# Recognizing the loops and strands of a YhcH/YjgK/YiaL family protein

A surface of loops and short strands poses a mixed chemical problem. Small nonpolar side chains need covering, exposed backbone groups need hydrogen-bond partners, and nearby charges must be accommodated. The target here, a YhcH/YjgK/YiaL family protein from unclassified Acidobacteriota, presents such a surface to a helical minibinder of 79 residues. All structures and binding outcomes below are computed predictions, not measurements.

Target sequence: MIFDTFTHAPAYFAGDWWREVLAFAAAARPDLPVGERPIRGQDMFVKILDFTTSPPEAAVLESHRVYADVHVVLDGREAIRVWPAEELSPCQAYDADRDVILYEPPAVAPVVLDLRPGHFVVFQPQDAHMPALSAGAPARVRKLVFKVATRLFTAEPR

Starting binder: NRKVDEAYDALKERVGKFLRERRFTQFNIGLTPEKRAEFRPEAEELAAEIKEFMKNYPLPAYQEVLSRLFVVLMAEIIK

Predicted structure:
Amino acid sequence: MIFDTFTHAPAYFAGDWWREVLAFAAAARPDLPVGERPIRGQDMFVKILDFTTSPPEAAVLESHRVYADVHVVLDGREAIRVWPAEELSPCQAYDADRDVILYEPPAVAPVVLDLRPGHFVVFQPQDAHMPALSAGAPARVRKLVFKVATRLFTAEPR
Amino acid sequence: NRKVDEAYDALKERVGKFLRERRFTQFNIGLTPEKRAEFRPEAEELAAEIKEFMKNYPLPAYQEVLSRLFVVLMAEIIK
């Protein structure tokens, strides 16, 4: 898991895919339509979200196998609870169509992120995350979630 | 008040599960108007059950959780 400011983001990965993520995020405007857009075919795409944060009872604890996540809040703020996935027992079989493993969330998380504009977070397959939580009362959030095929993390331009 | 706590836990789980199942998948890109219309009758029933429960059992701990679930139902599905 990586959590940092956009100012530091260029230093984390050397691949062209990372530059594309940062460029897309920097160009994103508040009126960007909700939807899903390819960036590198099935290797990398972005989800453009508009949602209301919720209490834990309405939230899902998940991890992925094929894709890593890069989360960027455009407007609002969200709390995200994070566990090492190896500490958890899946409550359902892996859903290959959705690329998701689900877990029953423990009452206490070892990591709680306060994700705001100017931040990014990278979740890899080992990072179980419970996003979309209210920091207080339910609030509106506009957010990007980049889905990055895990093989791109080892690929660098030459 | 074990029976009231059990009824609270059951309602909380029913509403929580309803929302998790309909908003699930890394926050489905947002609900389309068609999906909101499909889910609205059940969401309105759950919202009415929350209001009735909070009216009958005004314990602050119940109201804190149930009112937040109610707000999410209203904002995401019922409007």

Initially, the binder's helix 1 lies along target E57 to V60 and reaches V100 and L102, while helix 3 covers target T52, S54, P55 and P138. Substitutions always refer to the binder, and each design is compared with the incumbent, the best design so far.

## Around target P55 to V60

G16E, E64N and L69F together make predicted binding much weaker. Binder G16 grazes target E57 and A58, L69 rests on P55, and E64 has no lasting contact. The variant finds no reliable placement. An acid beside E57 or a bulky ring against P55 could be responsible, but the effects cannot be separated.

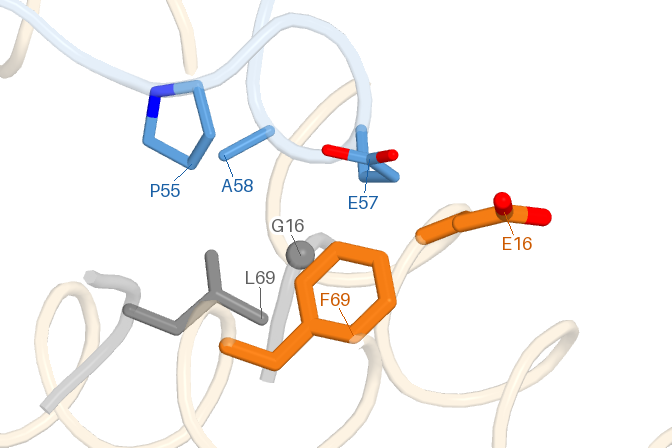
L69F and G16E near target P55, E57 and A58, with old side chains gray, new ones orange and target residues blue. These views use one predicted model apiece and draw its polar contacts as dashes; only those that persist from model to model count as bonds in the text.

In simulations, the R20W, R23N and F24A variant binds far less favorably than the incumbent. Binder R20 and R23 originally hydrogen-bond to the backbone of target E57 and T52, respectively, and F24 covers V60, V100 and L102. Replacing both long donors and the ring plausibly dismantles this face, and no dependable complex emerges.

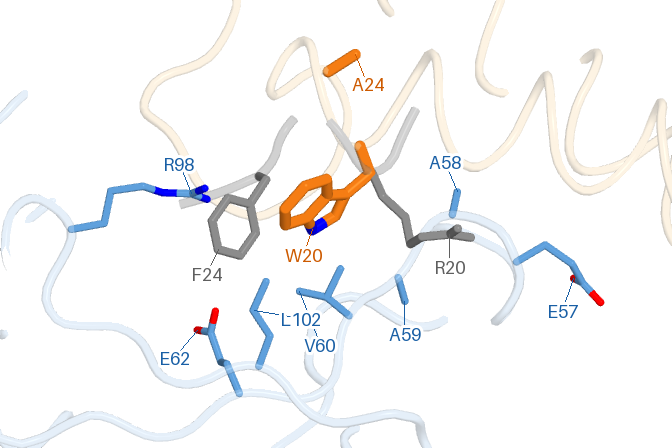
R20W and F24A with target E57 to V60, R98 and L102.

With R2P, G16T and F27L, affinity will probably fall sharply. Binder positions 2 and 27 make no steady contact before or after. T16 presses on target E57, while binder K12 loses that residue and I29 leaves target V34 and G35. Crowding at position 16 is one possible cause.

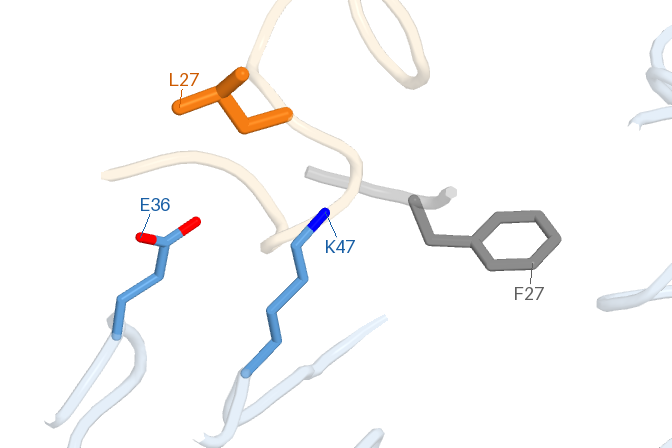
F27L with target E36 and K47, the old binder overlaid on the new pose.

For V65L, the prediction is essentially unchanged binding. Valine in helix 3 only brushes target E57, whereas the longer leucine lies against both P55 and E57. The added contact brings no evident benefit, and valine stays.

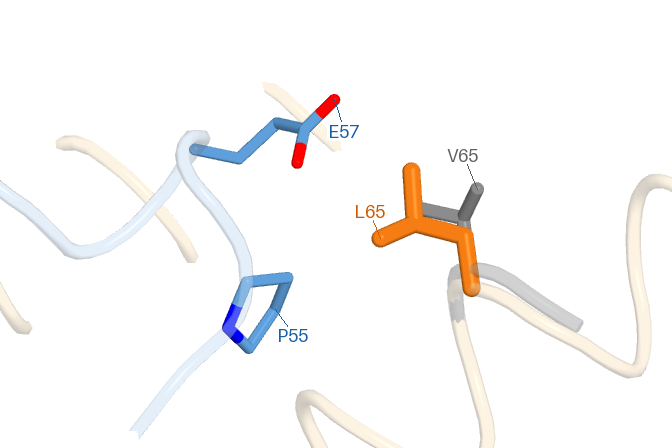
V65L beside target P55 and E57.

G16T alone makes computed binding much weaker. Threonine again meets target E57, and binder K12, R20 and I29 lose their hold on target E57, A59 and V34, respectively. Glycine probably permits a close approach that a branched side chain obstructs. This substitution could by itself account for the earlier loss with R2P and F27L.

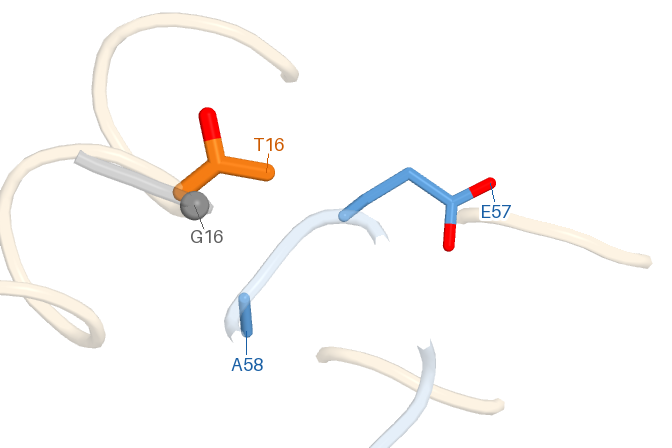
G16T beside target E57 and A58.

## The target's prolines and the binder's first helix

When modelled with the target, the E21D, G30E and R68Q variant binds more favorably and becomes the incumbent, carrying all three substitutions forward. Binder position 21 remains out of contact, and E30, in a loop, just reaches target R98. Q68 rests on target P55 and P138, as arginine did. A neutral side chain may suit these nonpolar rings, and an acid may suit R98, but no single substitution can take the credit.

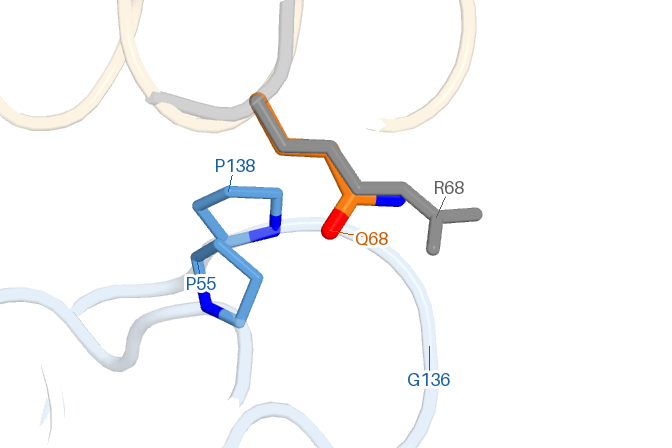
R68Q with target P55, G136 and P138.

Given R20I, I29R and E30R, affinity is expected to decrease. The binder shifts. I20 still covers target A58 to V60 but cannot donate arginine's hydrogen bond to the E57 backbone. Binder position 29 loses target G35, and R30 sits near the like-charged target R140. The lost bond and the repulsion are both plausible costs.

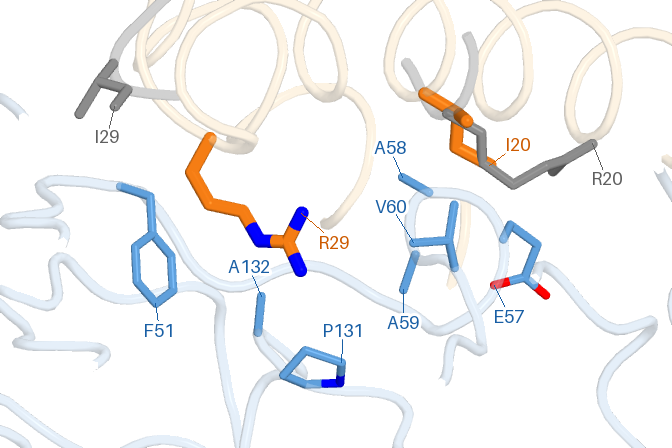
R20I and I29R with target F51, E57 to V60, P131 and A132.

The predicted verdict on V71I is little or no change. Either side chain sits against target P138 from helix 3, so the extra carbon appears to add nothing useful. Binder Q26 loses touch with target E62 at no apparent cost, and V71 is retained.

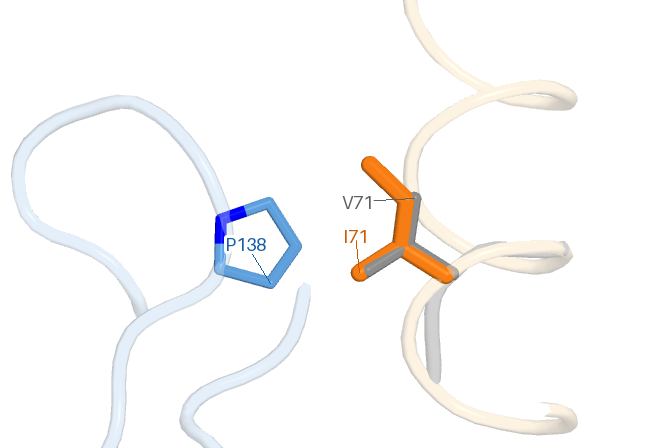
V71I against target P138.

F18H makes predicted binding stronger, and this design becomes the incumbent. Neither residue at this helix 1 position steadily touches the target, yet the binder settles differently. Binder R23 gains packing and a backbone hydrogen bond at target A132, and F24 gains contact with V100. Meanwhile binder E76 gives up its hydrogen bonds to target T52, and Q26 leaves E62. The effect seems indirect, and the contacts do not reveal how histidine produces it.

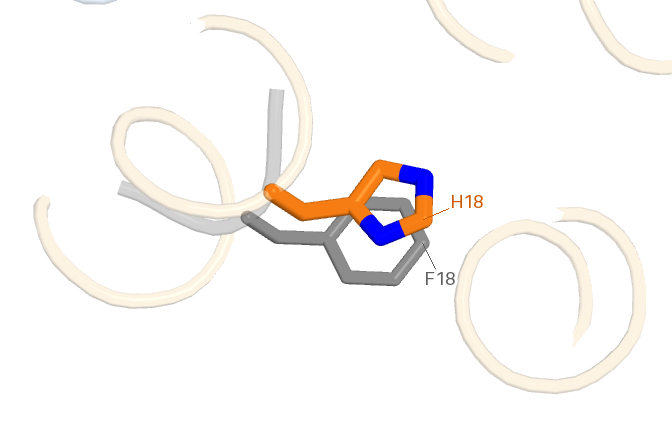
F18H, with no target residue close enough to be drawn.

## The target's nonpolar patches and their charged rim

In simulations, the F24M, I29P and L69N variant binds far less favorably. Binder F24 now lies on target R98, V100 and L102, whereas methionine touches V60 and L102. Position 29 moves from target R98 to E36, and N69 trades packing on P55 for a hydrogen bond to E57. Binder N28 also loses its hydrogen bond to target E62, and K79 its salt bridge to D50. The new polar contact apparently cannot repay these losses.

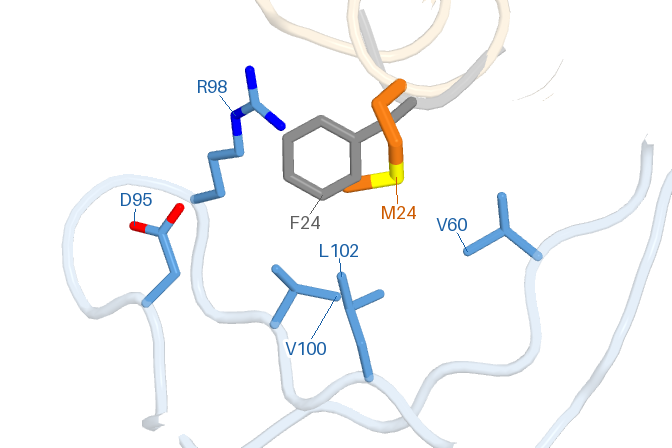
F24M with target V60, D95, R98, V100 and L102.

With R23T, N28D and K79R, affinity will probably drop steeply. Binder R23 hydrogen-bonds to target S54 and the backbone of T52 and A132, but the short threonine only skims A58. D28 exchanges a hydrogen bond to target E62 for salt bridges with K47 and R98. R79, like lysine, pairs with target D50 near the positive R140. Losing the R23 network is the likeliest cost, despite the new charge pairs.

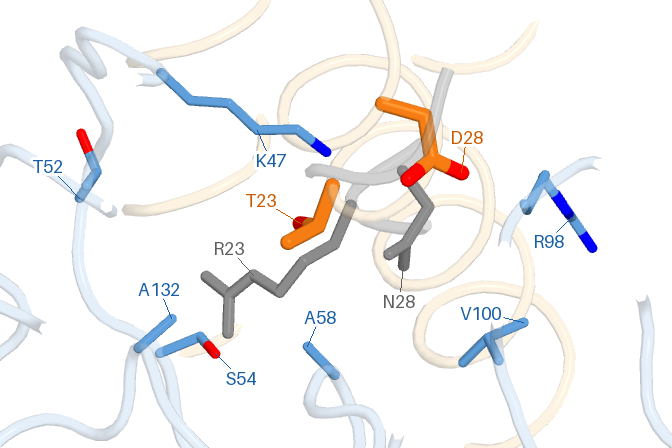
R23T and N28D with target K47, T52, S54, A58, R98 and A132.

For L19Y, F24E and Q68F, the prediction is greatly weakened binding, with no convincing arrangement of the complex. In the incumbent, binder L19 meets target A58, F24 covers V100 and L102, and Q68 spans P55 and P138. Glutamate is a poor chemical match for the nonpolar patch, and either new ring may be too large for its place.

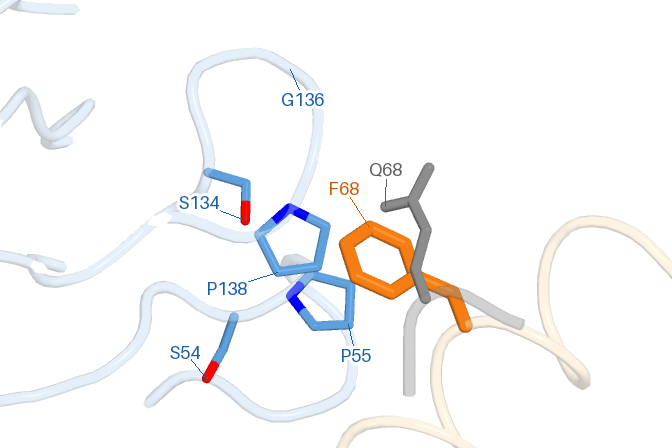
Q68F with target S54, P55, S134, G136 and P138.

K12R, F27I and Q68N make modelled binding much weaker, even though R12 turns lysine's packing on target E57 into a salt bridge. Binder F27 occupies a patch formed by target L49, F51, P131 and A132, and its backbone hydrogen-bonds to K47. Isoleucine lies instead on R98 and V100, while binder R23 loses target A132. The shorter N68 keeps P138 but misses P55. Vacating the F27 patch probably matters, though it is not tested alone.

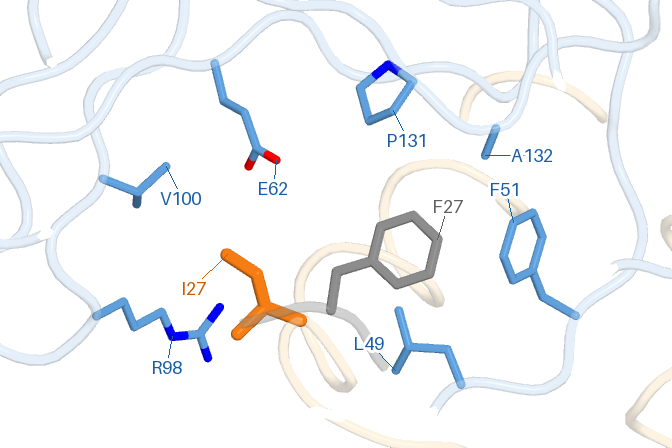
F27I with target L49, F51, R98, V100, P131 and A132.

The simulated Q68V variant binds far less favorably than the incumbent. Valine touches target P55 and P138 just as glutamine does, so the contacts leave the loss unexplained. Its short, branched shape may fit the prolines or the binder's helix less well.

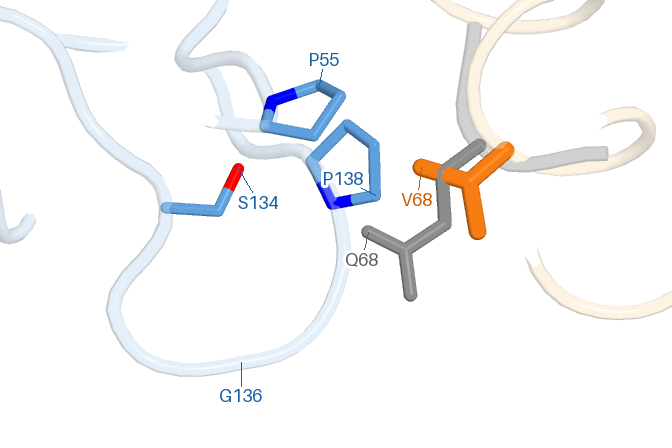
Q68V with target P55, S134, G136 and P138.

Given K12Q, L19F and F24M, affinity is expected to fall markedly. Q12 retains only a glancing contact with target E57, and F19 stays on A58. M24 keeps V100 and L102, reaches D95 and makes a backbone hydrogen bond to R98. Binder R23, however, loses target S54 and A132, suggesting that these substitutions together unseat helix 1.

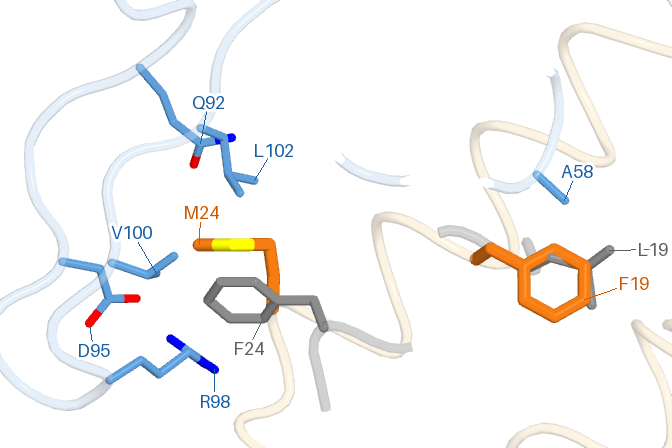
F24M and L19F with target A58, D95, R98, V100 and L102, the old binder overlaid on the new pose.

The predicted verdict on R2P, F27L and E76I is much weaker binding. Binder position 2 remains out of contact, and position 76 loses a faint touch on target T52. Leucine only grazes target L49 and F51, leaving P131, A132 and K47, while binder R23 again loses S54 and A132. The aromatic ring may help hold R23 in place, although the other substitutions could contribute.

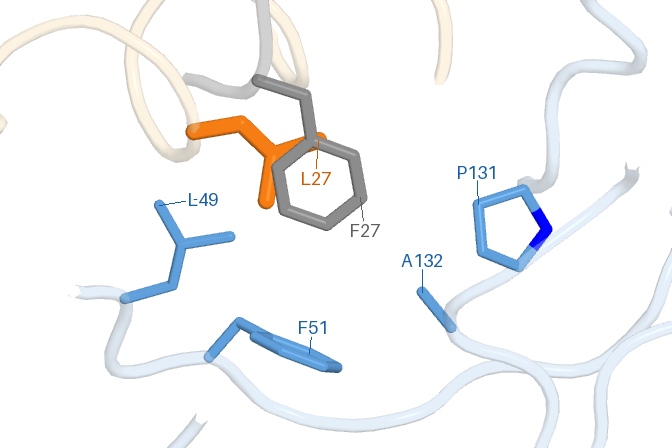
F27L with target L49, F51, P131 and A132.

## The assembled interface

The best design carries F18H, E21D, G30E and R68Q. It is predicted to bind better than the starting binder, and its interface is modelled with confidence.

Final binder: NRKVDEAYDALKERVGKHLRDRRFTQFNIELTPEKRAEFRPEAEELAAEIKEFMKNYPLPAYQEVLSQLFVVLMAEIIK

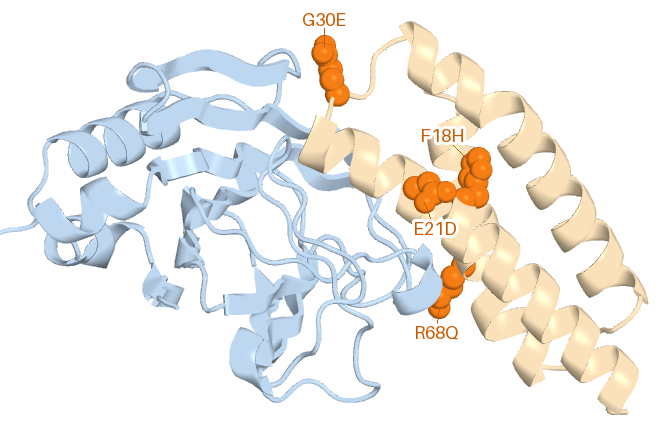
The final complex, with the target pale blue, the binder pale orange and side chains that differ from the start as orange spheres.

The predictions favor a binder that pairs nonpolar cover with hydrogen bonds to the target's backbone. On helix 1, long donors at R20 and R23 reach the backbone of target E57, T52 and A132. Phenylalanine at 24 covers target V100 and L102, and phenylalanine at 27 covers L49, F51, P131 and A132. These preferences are inferred from combined substitutions, whereas single substitutions support glycine over threonine at 16 and histidine over phenylalanine at 18.

On helix 3, the predictions favor glutamine over valine at 68, with aliphatic L69, V71 and V72 completing the cover of target P55 and P138. At the rim, the favored design pairs binder N28 with target E62 and K79 with D50. The changes to avoid are bulk at 16, shortened arginines, loss of either interface ring and, more tentatively, additional positive charge near target R140. New salt bridges do not rescue designs that disturb the central contacts.